# Minibinder mutations against a Verrucomicrobiota plasmid stabilization protein

The binder covers a patch of β-strands, an adjacent helix and nearby loops on its target, a plasmid stabilization protein from Verrucomicrobiota. This surface mixes nonpolar side chains with acidic and basic ones.

Target sequence: MKIEWSTQARRDLKAIHDFIGRDSEHYAKLQVERLISRVESAARMPSRGHRVHELMECDLREVHEGGYRIIYHHDAERFQVVTIIHMKQRFTRRRLR

Starting design, a helical minibinder of 89 residues: MTEKEKELRKTAKETIEKVSKAKDEEEQAAIREKAAKKLSLEVLEVFEKVVIKGMKEMIKEGDPDKLYDYALLLFYVKEEIKERKKELQ

Backbone model:
């Protein structure tokens, strides 16, 4: 299955790296590697991800890694990472209450 | 497709275009919120269906950037509908 990254998902990965990197470059790189690895493992069994509860009408799914939600869509040919957000954020990136 | 649905489809596309030109995430959020808040509840429920249809089209096209845009717009529309229905109680 081919893995594709949206422009936003690539920006999210960079933002996560930069945010953590303010305190530790080591942990920033480690978290990014874990996120990429989690995407690769999710692409092997894409139907196992949880449905995105904010948008149940859509066939968006999510898996979790290191306090982050990896939000994706898949079909028979492609696994598309749509966005990566922190678990304490709504889909709109605003803090959960 | 009704004339109202054609208008709302154009509104969705224009909103997403406007978001793409926004300078930051706060302006993007404001554009999406305003698009939902300016509509009556009746129209907003039609808009929800139009946005869902647009998402399904972007899925078929394999365009993850547009899928993200439509998904966010849908979230704002659903939140506004929910808020308006609370006010009716």
């Amino acid at each position: 299955m081919k893995i594709e990254w949206s422009t936003q998902a690539r920006r999210d990965l960079k933002a996560i790296h930069d945010f953590i990197g303010r305190d530790s470059e080591h942990y920033a790189k480690l978290q990014v590697e874990r996120l990429i690895s989690r995407v690769e493992s999710a692409a092997r069994m894409p139907s196992r991800g949880h449905r995105v509860h904010e948008l149940m009408e859509c066939d968006l799914r999510e898996v979790h890694e290191g306090g982050y939600r990896i939000i994706y869509h898949h079909d028979a040919e492609r696994f598309q990472v749509v966005t990566i957000i922190h678990m304490k954020q709504r889909f709109t990136r605003r803090r959960l209450r | 497709m009704t004339e109202k649905e054609k208008e709302l489809r154009k509104t969705a596309k224009e909103t997403i275009e406007k978001v793409s030109k926004a300078k930051d995430e706060e302006e993007q959020a404001a554009i999406r919120e305003k698009a939902a808040k300016k509509l009556s509840l009746e129209v907003l429920e039609v808009f929800e269906k139009v946005v869902i249809k647009g998402m399904k089209e972007m899925i078929k096209e394999g365009d993850p950037d547009k899928l993200y845009d439509y998904a966010l717009l849908l979230f704002y529309v659903k939140e506004e509908i929910k808020e308006r229905k609370k006010e009716l109680q």

None of these binders has been made or assayed, so all structures and binding effects are predictions. Each mutant is compared with the baseline, the best design up to that point.

## P64V

Pro64, in binder helix 4, rests against the target's Ser6 and Gln80. Valine here is expected to help, and P64V joins the baseline. It keeps both contacts and reaches target Val82, while binder Met55 picks up target Leu60. The branched side chain probably fits the strand surface more fully.

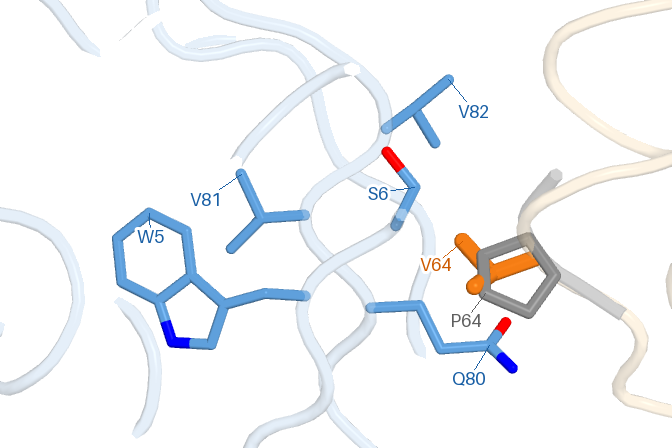
P64V, with the old side chain in gray, the new one in orange, and target residues including Ser6, Gln80 and Val82 in blue. In every panel, a dashed line is a polar contact in that particular model; the discussion ignores those that don't recur across predictions.

## M55R

Met55, in binder helix 3, lies against Cys58 and Leu60 in a target loop. The calculation strongly disfavors arginine. No reliable bound pose emerges, plausibly because a charged group is forced into a nonpolar contact.

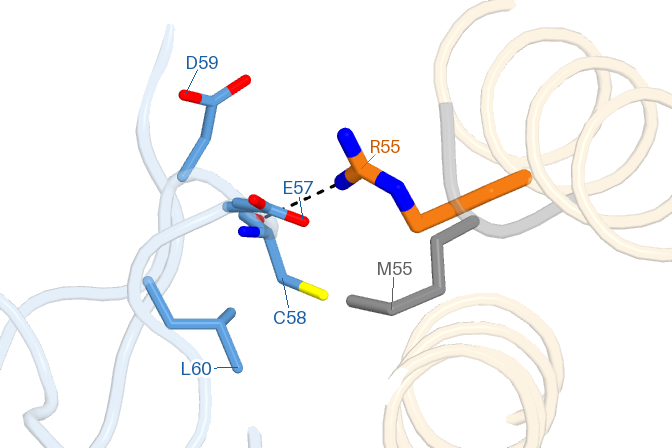
M55R beside target Glu57, Cys58, Asp59 and Leu60.

## L72D

Leu72, in binder helix 4, touches the target's Phe91 and Thr92. Aspartate is expected to hurt badly. The binder can no longer be placed with confidence, which may reflect the cost of stripping water from a carboxylate next to an aromatic ring.

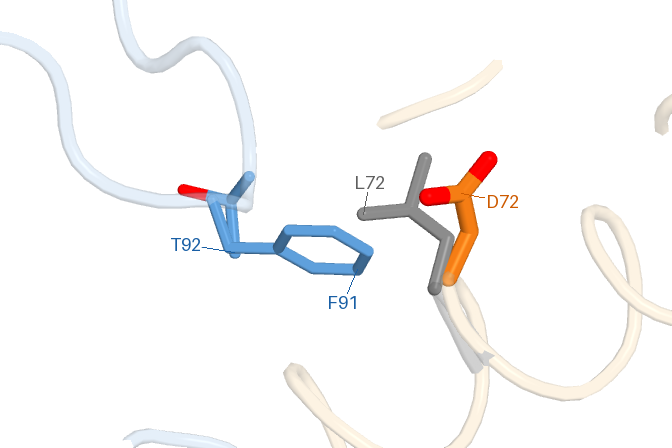
L72D, laid onto the baseline's pose, near target Phe91 and Thr92.

## I52H

Binder Ile52, in helix 3, leans on target Glu57. Histidine is expected to make little difference, so isoleucine stays. The ring meets target Cys58 instead, apparently trading one loop contact for another of similar worth.

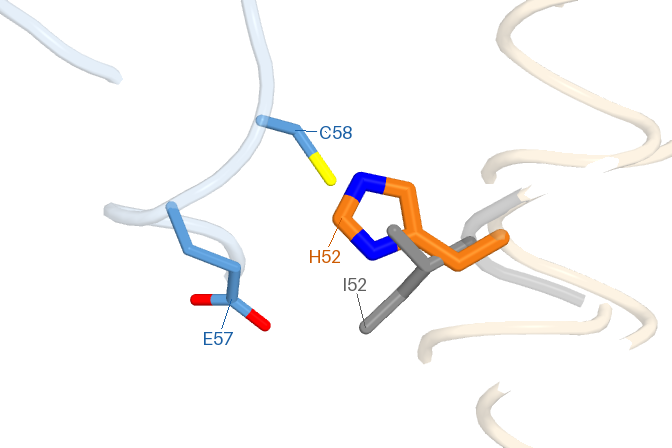
I52H with target Glu57 and Cys58.

## F75D

Phe75, in binder helix 4, spans the target's Glu54, Leu55, Phe91 and Thr92. The calculation is about neutral on aspartate, and the baseline stands. Asp75 retains only Thr92 of those partners but forms a salt bridge with target Arg90, while binder Leu67 loses target Val82. The charge pair may offset the lost packing.

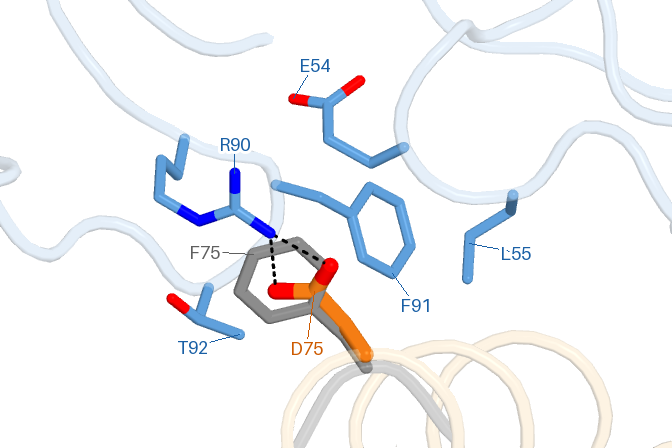
F75D among target Glu54, Leu55, Arg90, Phe91 and Thr92.

## L67Q

Binder Leu67, in helix 4, sits on the target's strand residues His73 and Val82. Glutamine is disfavored by the calculation. It holds His73 but loses Val82, suggesting that a polar amide covers this nonpolar spot less well.

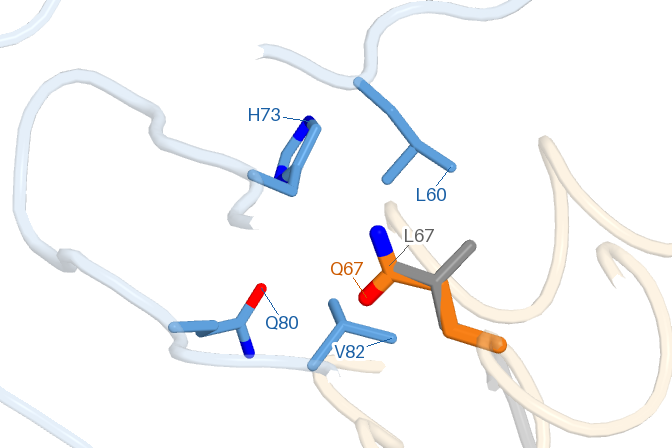
L67Q facing target Leu60, His73, Gln80 and Val82.

## Y68N

Tyr68, in binder helix 4, covers target Gln8, Val82 and Thr83. Shortening it to asparagine is expected to hurt. Asn68 gains a hydrogen bond to the Val82 backbone but gives up Thr83. Binder Ala71 also loses target Phe91, and binder Leu72 loses target Thr92. The new bond seemingly cannot replace the ring's broad packing.

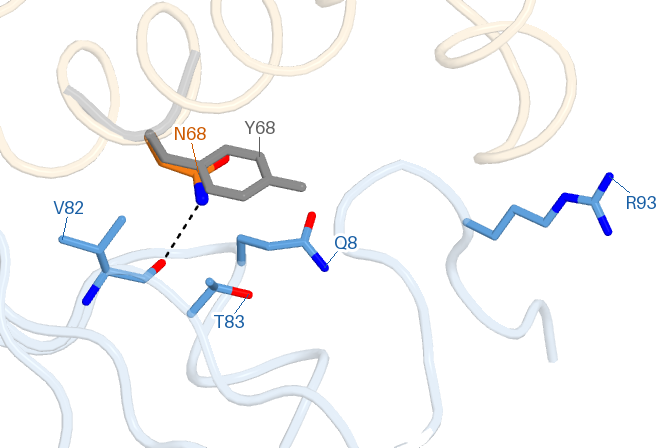
Y68N with target Gln8, Val82, Thr83 and Arg93.

## A71Y

Ala71, a small residue in binder helix 4, contacts target Phe91. The calculation disfavors tyrosine. The ring additionally reaches target Leu55, Leu60 and Ile71, but binder Leu67 separates from target His73, and binder Leu72 from target Phe91 and Thr92. Its bulk likely disturbs how the rest of the helix sits.

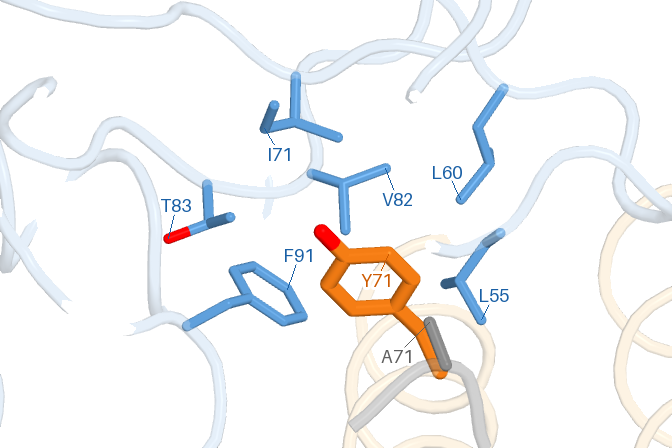
A71Y amid target Leu55, Leu60, Ile71 and Phe91.

## V64R

Binder Val64 nestles against target Ser6, Gln80 and Val82. A change to arginine is expected to hurt severely. The prediction yields no dependable complex, perhaps because the long, charged side chain cannot be accommodated so close to the strands.

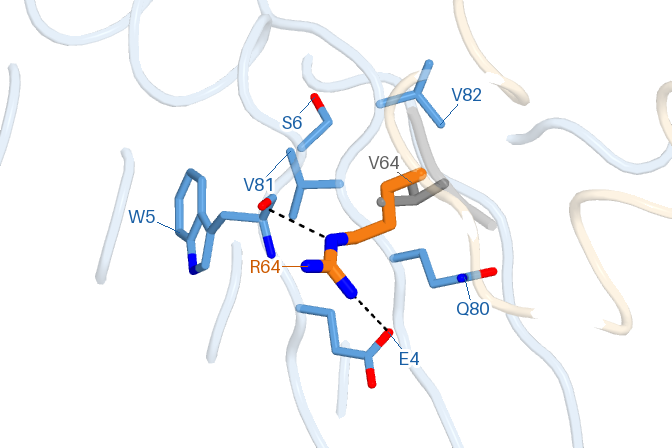
V64R near target Glu4, Ser6, Gln80 and Val82.

## I59D

Ile59, in binder helix 3, presses on target His73. Aspartate is heavily disfavored by the calculation. There is no trustworthy pose to inspect, but replacing nonpolar packing with a partly buried charge is a likely cause.

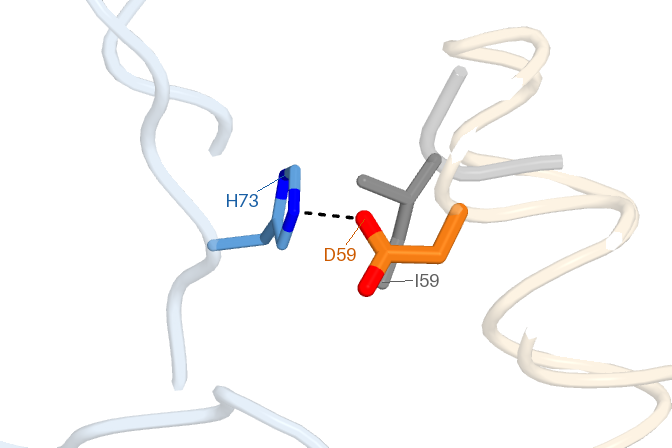
I59D next to target His73.

## E26K

Glu26, in binder helix 2, has no lasting contact with the target. Lysine is expected neither to help nor to hurt, and is not kept. It also finds no stable partner, which probably explains the tolerance, although binder Phe75 slips off target Leu55.

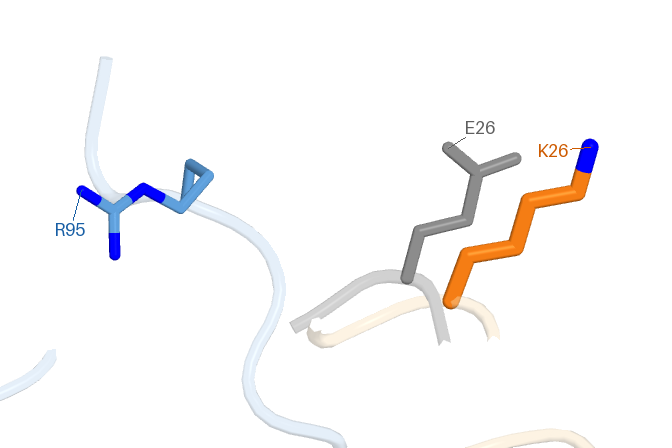
E26K shown with target Arg95.

## E25D

Binder Glu25, also in helix 2, only grazes target Gln8 and Arg93. The calculation rates aspartate about the same, so glutamate remains. Asp25 just brushes Arg93, and shortening so peripheral a side chain while keeping its charge presumably changes little.

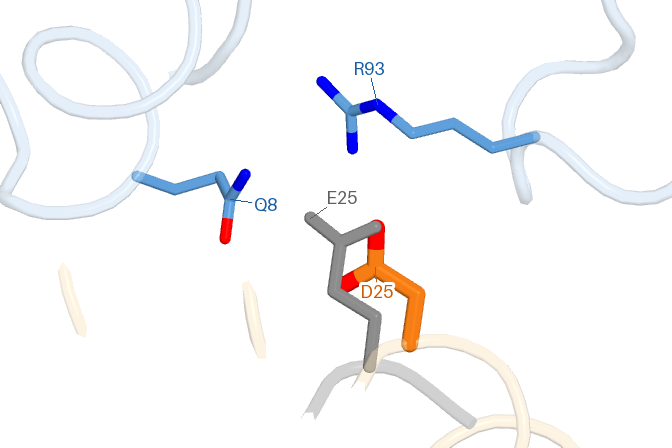
E25D with target Gln8 and Arg93.

## L72T

Threonine replaces binder Leu72, which lies against target Phe91 and Thr92. This mutation is strongly favored by the calculation and joins P64V in the baseline. Thr72 makes only glancing contact with Phe91, so the contacts do not explain the gain. One possibility is that a small, neutral residue lets the target loop settle without the penalty of aspartate's charge.

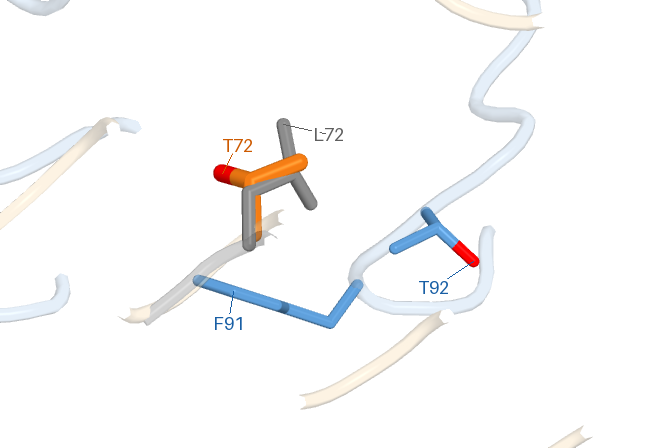
L72T beside target Phe91 and Thr92.

## F75L

In this baseline, binder Phe75 touches target Glu54, Phe91 and Thr92. Leucine is expected to help, and F75L is carried forward. Leu75 keeps those partners and adds target Leu55, which binder Lys78 releases. Binder Tyr68 now hydrogen-bonds to target Arg93, and binder Tyr76 to the backbone of target Thr92, while binder Ile59 reaches target Cys58. Leucine may seat the helix better than phenylalanine while preserving the packing that aspartate gives up.

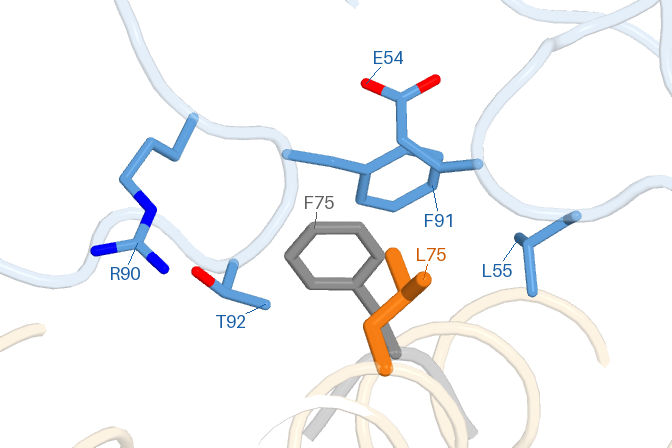
F75L among target Glu54, Leu55, Arg90, Phe91 and Thr92.

## D65L

Asp65, in binder helix 4, hydrogen-bonds to both the backbone and the side chain of target Thr7. Leucine is expected to hurt greatly. No convincing pose remains, probably because a hydrocarbon side chain cannot accept the bonds that locate this end of the helix.

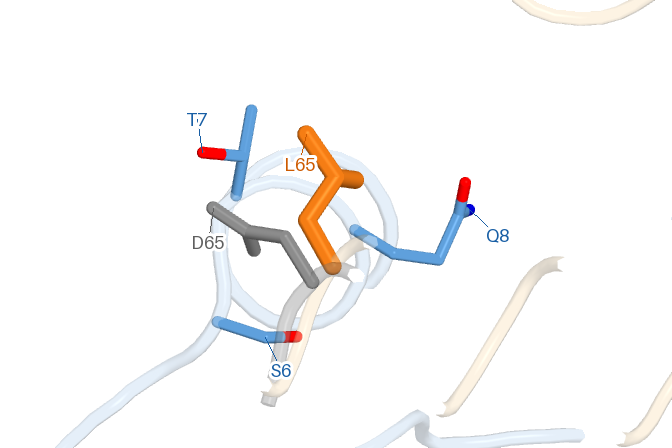
D65L near target Ser6, Thr7 and Gln8.

## V64Y

Tyrosine replaces binder Val64, the neighbor of target Ser6, Gln80 and Val82. The calculation disfavors it by a wide margin. Tyr64 hydrogen-bonds to target Arg78 and Gln80 but leaves Ser6 and Val82. Binder Ile59, Gly62 and Leu67 lose their respective contacts with target Cys58, Gln80 and His73, while new polar links form to target Thr92, Arg93 and Arg94. Like arginine, tyrosine seems too large here and probably shifts the binder.

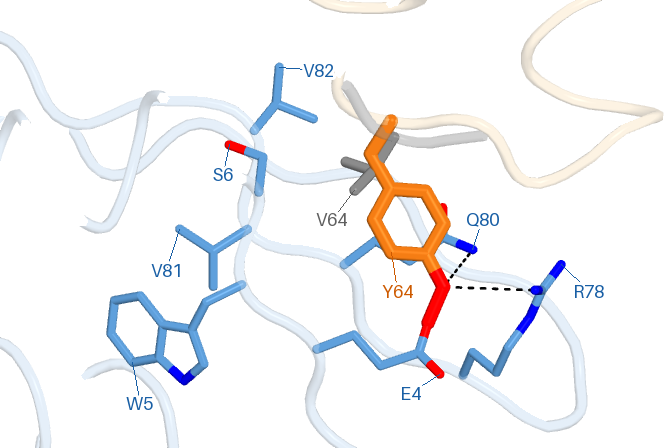
V64Y with target Ser6, Arg78, Gln80 and Val82.

## P64V+L72T+F75L

The best design overall is P64V+L72T+F75L. The calculation strongly favors it over the start and models its interface with confidence.

Final sequence: MTEKEKELRKTAKETIEKVSKAKDEEEQAAIREKAAKKLSLEVLEVFEKVVIKGMKEMIKEGDVDKLYDYATLLLYVKEEIKERKKELQ

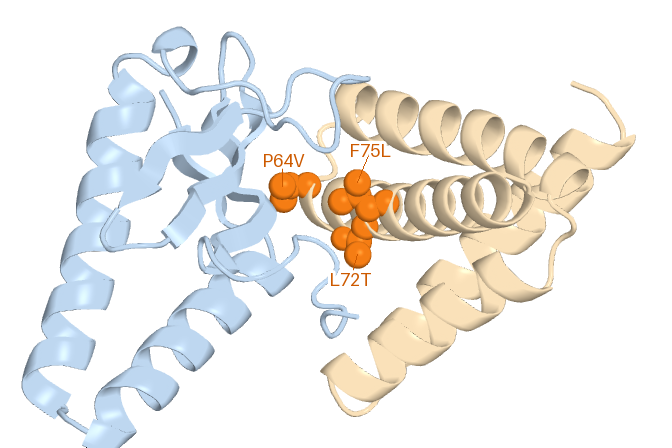
The whole final complex, with the target in pale blue, the binder in pale orange and the side chains of P64V+L72T+F75L as orange spheres.

## What the target wants from a binder

The predictions favor an interface carried by binder helix 4 and supported by helix 3. Over the target's strands, they prefer compact valine at binder position 64, nonpolar leucine at 67 and a broad tyrosine ring at 68, with Asp65 accepting hydrogen bonds from target Thr7. Binder Met55 and Ile59 appear best kept nonpolar.

Near target Phe91, modest size is preferred: alanine at binder position 71, threonine at 72 and leucine at 75. Binder Glu25, Lys78 and Glu79 form salt bridges in the final model, though no mutant isolates their value. Positions 25, 26 and 52 tolerate the substitutions tried.

The predictions argue against bulk at binder positions 64 and 71, arginine at 55, aspartate at 59 or 72, polar amides at 67 or 68, and a nonpolar residue at 65. Extra contacts alone do not ensure better predicted binding, especially when they displace existing ones.